The binder covers a surface of the Nocardia DUF4286 domain-containing protein made up of one helix, the long loop that follows it and part of a strand, with nonpolar side chains in the middle and charged ones on either side. All structures and binding outcomes here were computed, and none was measured.

Target sequence: MQMMVFSTPREGMDDEYNTWYNEVHIPELLQIDGLKSCSRYRAAEMEGQGATHRYLAVYEIDGDPEAVFKQMRENSVSGRSTLSPALDPRATQVTFWEPIQ

Starting binder, 82 residues: PGVEEYLGELRRLLERAGRLSPEELRRQVVAIADRMAGAAAGRDVDDVLEAVLDVFDPFPDLSVFYFPVYFILVDADMERRR

Here is the predicted structure of the unmutated complex.
Amino acid sequence: MQMMVFSTPREGMDDEYNTWYNEVHIPELLQIDGLKSCSRYRAAEMEGQGATHRYLAVYEIDGDPEAVFKQMRENSVSGRSTLSPALDPRATQVTFWEPIQ
Amino acid sequence: PGVEEYLGELRRLLERAGRLSPEELRRQVVAIADRMAGAAAGRDVDDVLEAVLDVFDPFPDLSVFYFPVYFILVDADMERRR
Repeated sequence: MQMMVFSTPREGMDDEYNTWYNEVHIPELLQIDGLKSCSRYRAAEMEGQGATHRYLAVYEIDGDPEAVFKQMRENSVSGRSTLSPALDPRATQVTFWEPIQ
Repeated sequence: PGVEEYLGELRRLLERAGRLSPEELRRQVVAIADRMAGAAAGRDVDDVLEAVLDVFDPFPDLSVFYFPVYFILVDADMERRR
């Protein structure tokens, strides 16, 4: 299963957002059992593609997805998650994707 | 109490957040979200989350506290659907 997070940081804060994401957020998330990897992408500048967000994070979940989600919940609720002021909740969409086969 | 009452409680908490430590603010946000999750049964979780975002809009420097609410509401919705 993959968790795909589409995001656009608060205006003018891309550098702060990307630094936090790469140096703090990913290392914290990769400590969660069953969260195998995270790959990050920027929307390509291609005419007509219709991208609604500037960044995409793809998390590979190879454990129990429910257990991974509950650990993320616990980290968030307890304050073990470090979040950046550059993160804009209105411009962040968390989606879950199952393989077709 | 319904979801709308808990949204009001959350808004009032954010209005006084400057008098709280970040740890105390997080604990109170979590407490409200836990009660809101119970009241949200039978509601579309995406509609409830949109209403929560409306509460955070005037407080951009506190908007990271949206995420514990998101996880609590989504987890409760997932458990009800099983």

The binder's fourth helix made most of the contacts, stretching from target Pro89 to Phe69 and Glu66. Its second helix met the target around Val77, and its third faced target Arg90. Each variant was compared with the parent, meaning the best design up to that point.

## Positions 66, 70 and 72

Tyr66Arg/Tyr70Glu/Ile72Leu was predicted to bind far worse and could not be placed reliably on the target. In the parent, Tyr66 lay against target Pro89, Tyr70 grazed Phe69 and Val94, and Ile72 met Val77. Introducing charges beside these nonpolar residues was probably costly, though the edits were not separated.

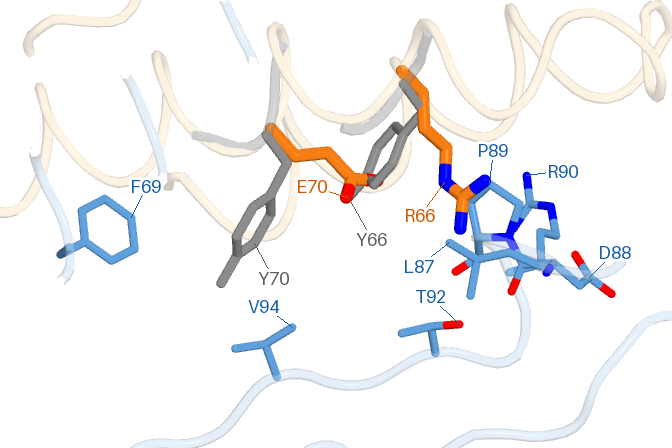
Tyr66Arg and Tyr70Glu overlaid on the parent's pose near target Phe69, Pro89 and Val94, with old side chains gray, new ones orange and target residues blue. Each close-up shows one of several predicted models, with close polar atoms joined by dashes; only those that persist from model to model count as bonds in the text.

## Position 19

Arg19Glu left predicted binding essentially unchanged, and the parent was kept. Neither side chain at this first-helix position made lasting contact with the target, which may be why reversing the charge mattered little.

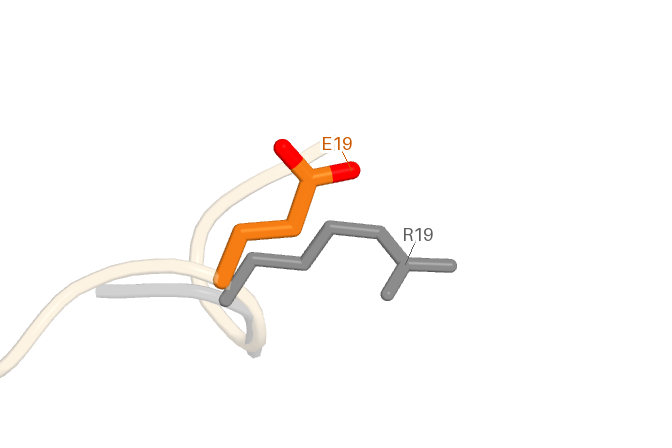
Arg19Glu, with no target residue near enough to show.

## Positions 26, 30 and 63

With Arg26Asn/Val30Met/Ser63Ala, predicted binding was far worse, and no dependable pose emerged. Binder Arg26 had hydrogen-bonded to the backbone of target Val77 and Ser78, Val30 had touched Val77, and Ser63 had hydrogen-bonded to target Arg10. Asparagine has less reach and alanine lacks a hydroxyl, so both polar attachments may have suffered.

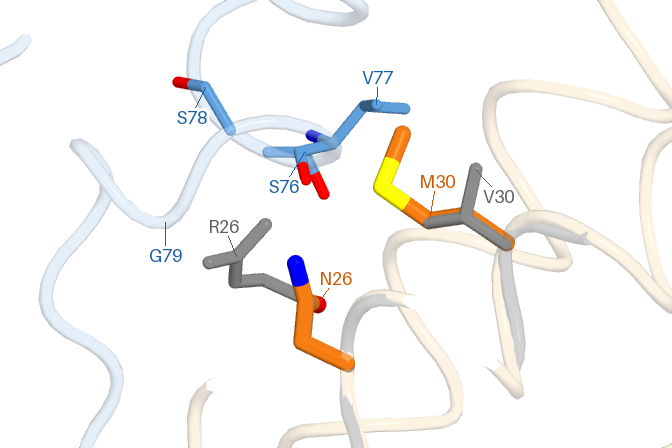
Arg26Asn and Val30Met overlaid on the parent's pose beside target Val77, Ser78 and Gly79.

## Positions 67, 71 and 78

Phe67Val/Phe71Gln/Met78Leu bound worse in the prediction, and the pose shifted. Of target Leu83, Leu87 and Pro89, the valine reached only Leu83. The glutamine lost target Phe69 and Ser76, while the leucine only brushed Phe69. Together the edits appear to have thinned the nonpolar centre of the interface.

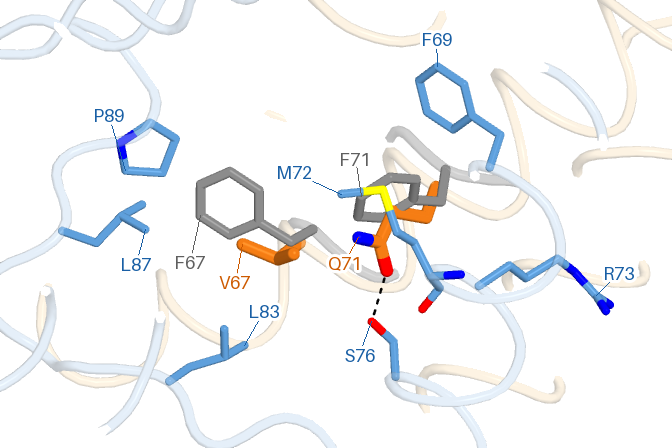
Phe71Gln and Phe67Val with target Phe69, Met72, Arg73, Leu83, Leu87 and Pro89.

## Positions 54, 72 and 79

Asp54Gly/Ile72Lys/Glu79Gln was also expected to bind worse. The binder moved, losing the salt bridges from Asp54 to target Arg90 and from Glu79 to target Lys70. The new lysine sat close to the like charge of target Arg73, so repulsion may have added to the lost attraction.

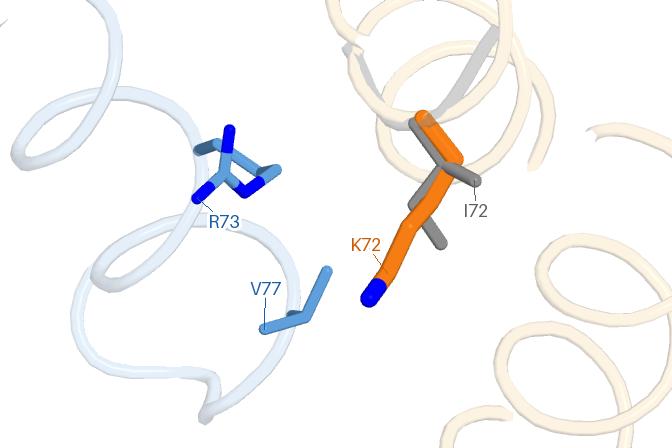
Ile72Lys near target Arg73 and Val77.

## Position 68

Pro68Leu made no real difference to computed binding and was not carried forward. Leucine rested against target Ser76 and Val77, which proline had only skimmed, and further contacts formed elsewhere. The contacts do not explain why this brought no benefit.

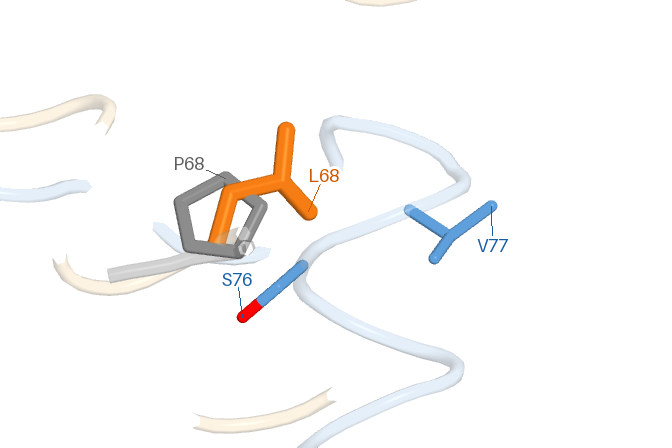
Pro68Leu beside target Ser76 and Val77.

## Position 66

Tyr66Met was predicted to bind better and became the parent. Methionine covered target Pro89 as tyrosine had, and binder Pro68 now settled against target Val77. The flexible side chain may have eased the fit in this background, but the contacts offer little more explanation.

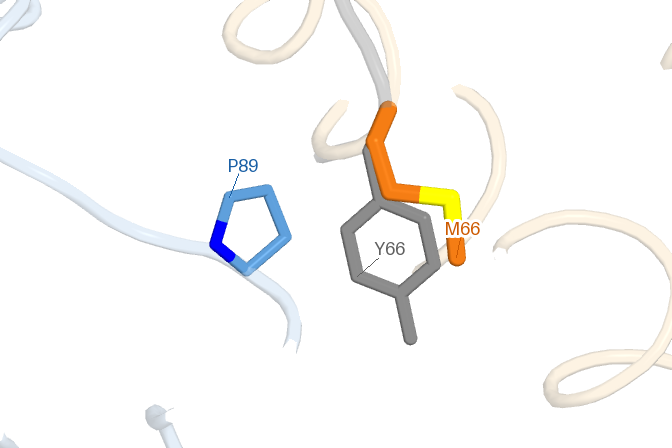
Tyr66Met against target Pro89.

## Positions 26, 50 and 71

Modelled binding was far worse for Arg26Asn/Glu50Phe/Phe71Pro, which had no trustworthy pose. The edits removed side chains that had bonded to the target's Val77 backbone, paired with its Arg90 and lain across its helix. Proline could also have distorted the binder's fourth helix, but no single edit can be blamed.

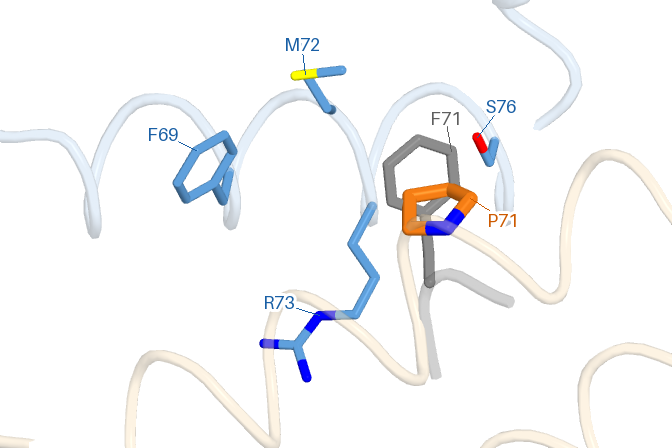
Phe71Pro with target Phe69, Met72, Arg73 and Ser76.

## Positions 75, 78 and 82

Asp75Glu/Met78Ile/Arg82Gln was computed to bind far worse. Despite keeping the charge, the longer glutamate lost the salt bridges to target Lys70 and Arg73. Isoleucine gave up methionine's contacts with target Glu66 and Phe69, and glutamine offered Glu66 a hydrogen bond in place of a salt bridge. Side-chain reach seems to matter here alongside charge.

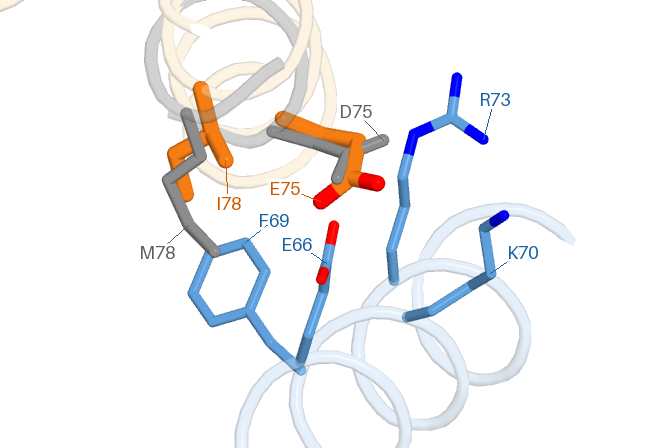
Asp75Glu and Met78Ile facing target Glu66, Phe69, Lys70 and Arg73.

## Position 67

Phe67Trp came out about level with the parent in predicted binding, so the parent stayed. The larger ring kept target Leu83, Leu87 and Pro89 and also reached Thr92. Packing was lost between binder Asp57 and target Arg90 and between binder Pro68 and target Val77, perhaps offsetting that gain.

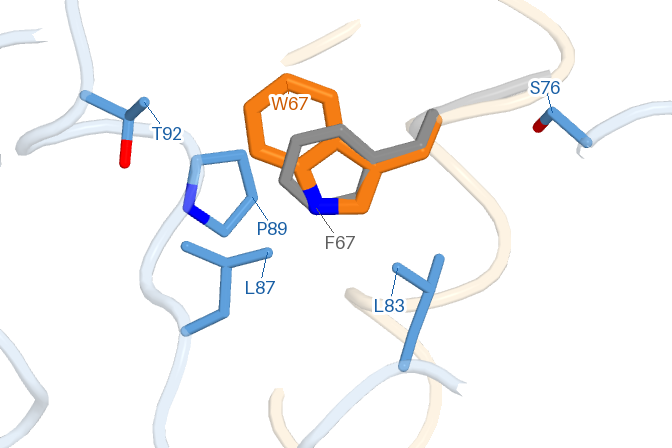
Phe67Trp among target Leu83, Leu87, Pro89 and Thr92.

## Position 63

For Ser63Asp, the prediction was far worse binding. The hydrogen bond to target Arg10 became a salt bridge, but the carboxylate also came near target Asp88. Among other losses, binder Asp75 no longer paired with target Lys70. A neutral hydroxyl probably suits a site flanked by both charges better than an acid does.

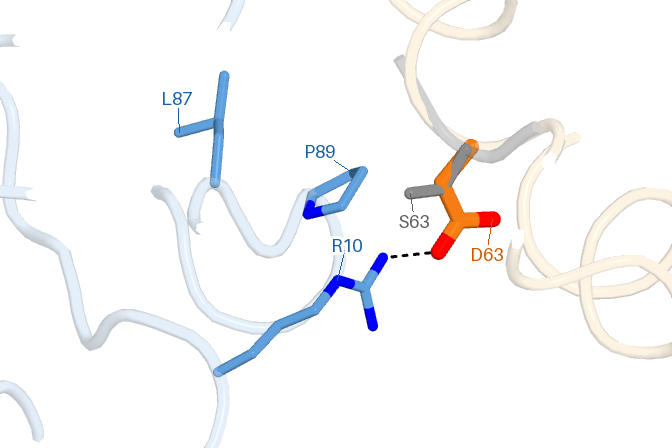
Ser63Asp with target Arg10, Leu87 and Pro89.

## Position 67 again

Phe67Tyr was modelled as binding worse. The ring kept the same target partners, although binder Asp57 lost its packing with target Arg90 and binder Arg82 approached the positive target Lys70. The added hydroxyl may be poorly accommodated in this largely nonpolar site.

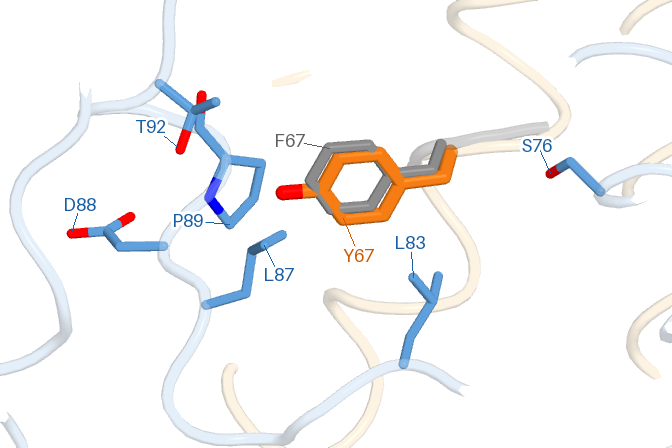
Phe67Tyr near target Leu83, Leu87, Asp88 and Pro89.

## Position 74

Val74Trp made predicted binding far worse, leaving the binder without a convincing placement. Valine had sat directly against target Phe69, and there was probably no room for a bulky indole between the two helices.

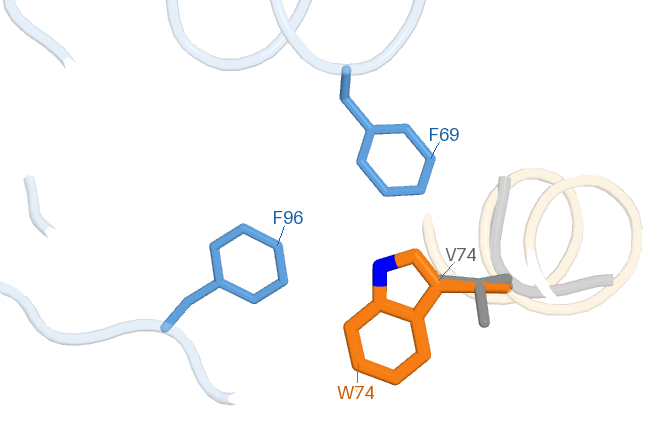
Val74Trp beside target Phe69 and Phe96.

## Positions 26, 54 and 72

Arg26Lys/Asp54Glu/Ile72Val was expected to bind far worse, and its pose was uncertain. Each edit preserved chemical class while changing shape or length. This suggests that at least one of the original contacts, with the target's Val77 backbone, Arg90 or the Val77 side chain, depended on precise geometry.

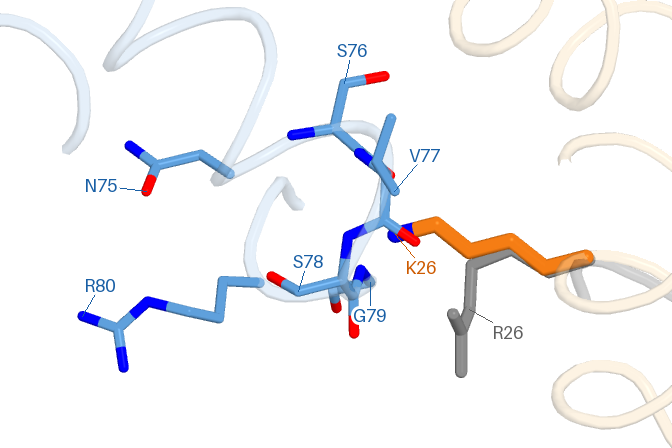
Arg26Lys overlaid on the parent's pose near target Val77, Ser78 and Gly79.

## Positions 5, 44 and 67

Glu5Asp/Asp44Pro/Phe67Trp gave better predicted binding and became the parent, with Met66 retained. Tryptophan again added target Thr92, this time without losses elsewhere. Binder positions 5, in the first helix, and 44, in a loop, had no persistent target contact before or after. Since tryptophan alone had been neutral, one or both probably helped indirectly, perhaps through proline stiffening the loop.

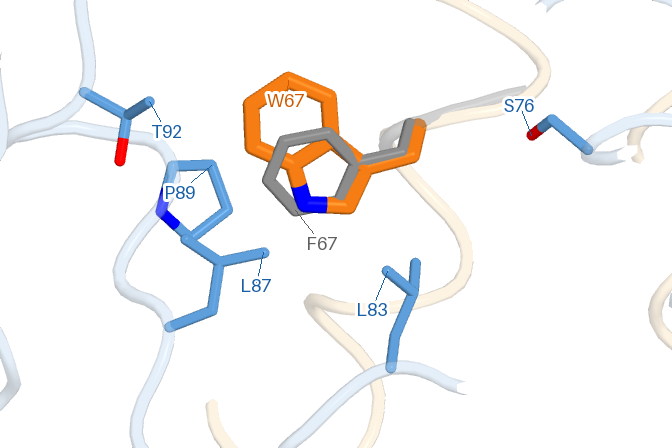
Phe67Trp with target Ser76, Leu83, Leu87, Pro89 and Thr92.

## Position 50

Glu50Leu was predicted to bind far worse. Glutamate had formed a salt bridge from the third helix to target Arg90, whereas leucine found no stable partner. A nonpolar side chain cannot accept the arginine's hydrogen bonds, which likely accounts for the loss.

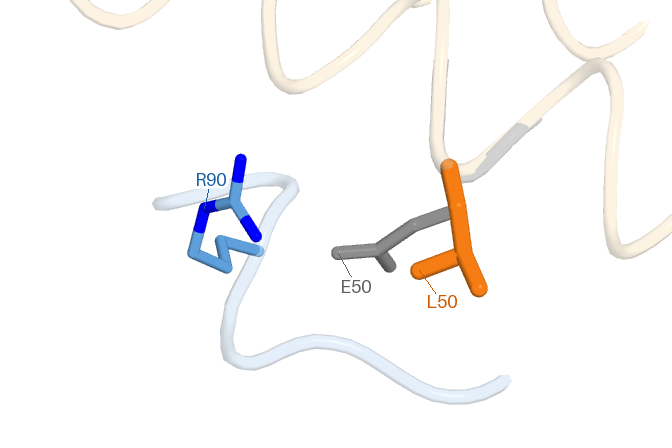
Glu50Leu near target Arg90.

## Position 66 again

Met66Tyr bound better in the prediction and became the parent, restoring the starting residue. Both side chains lay against target Pro89, and binder Asp57 lost some packing with target Arg90, so the contacts do not explain the gain. The preference at position 66 apparently depended on the background, possibly on the neighbouring Trp67.

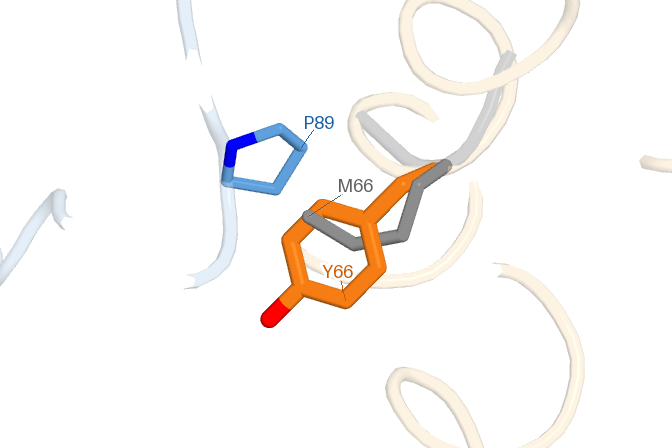
Met66Tyr against target Pro89.

## Position 50 again

With Glu50Gln, computed binding stayed about the same, and the parent was retained. Glutamine replaced the salt bridge to target Arg90 with a hydrogen bond. Taken with the leucine variant, this suggests that a polar link matters more here than the charge itself.

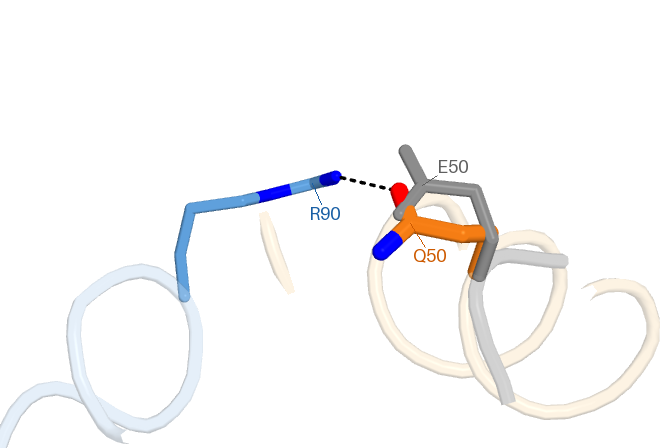
Glu50Gln beside target Arg90.

## The best design and what the target wants

The best design overall came from the Met66Tyr variant and differed from the start only by Glu5Asp/Asp44Pro/Phe67Trp. It was predicted to bind far better than the start, with a confidently modelled interface.

Final sequence: PGVEDYLGELRRLLERAGRLSPEELRRQVVAIADRMAGAAAGRPVDDVLEAVLDVFDPFPDLSVFYWPVYFILVDADMERRR

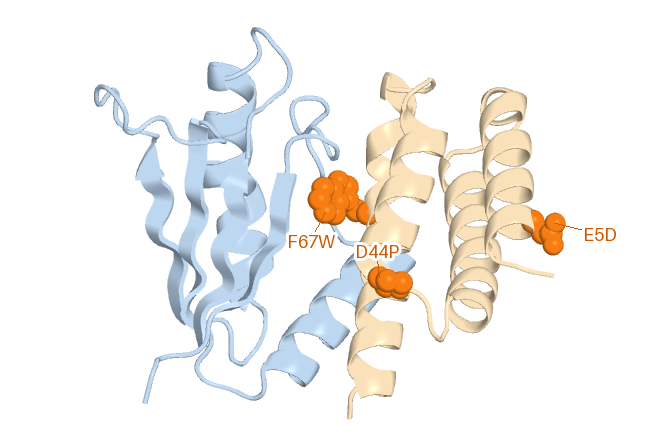
The whole final complex, with the target pale blue, the binder pale orange and side chains that differ from the start as orange spheres.

The predictions favor a nonpolar face on the binder's fourth helix. Phe71 spans the target helix, a compact Val74 and Met78 meet target Phe69, and phenylalanine or tryptophan at 67 covers target Leu83, Leu87 and Pro89. Tyrosine or methionine at 66 also covers Pro89, with the better choice depending on the rest of the binder.

Around that face, they favor closely matched polar partners: Arg26 for the target's Val77 backbone, a neutral Ser63 for target Arg10, and Asp54, Asp57 and either glutamate or glutamine at 50 for target Arg90. Binder Asp75, Glu79 and Arg82 complement target Arg73, Lys70 and Glu66. Several of these positions were edited only in combination, so their individual importance remains uncertain.

The single edits argue against an acid at binder position 63, tyrosine at 67, great bulk at 74 and a nonpolar residue at 50. The combined edits also caution against putting charges on the nonpolar face or assuming that a chemically similar side chain will keep a contact.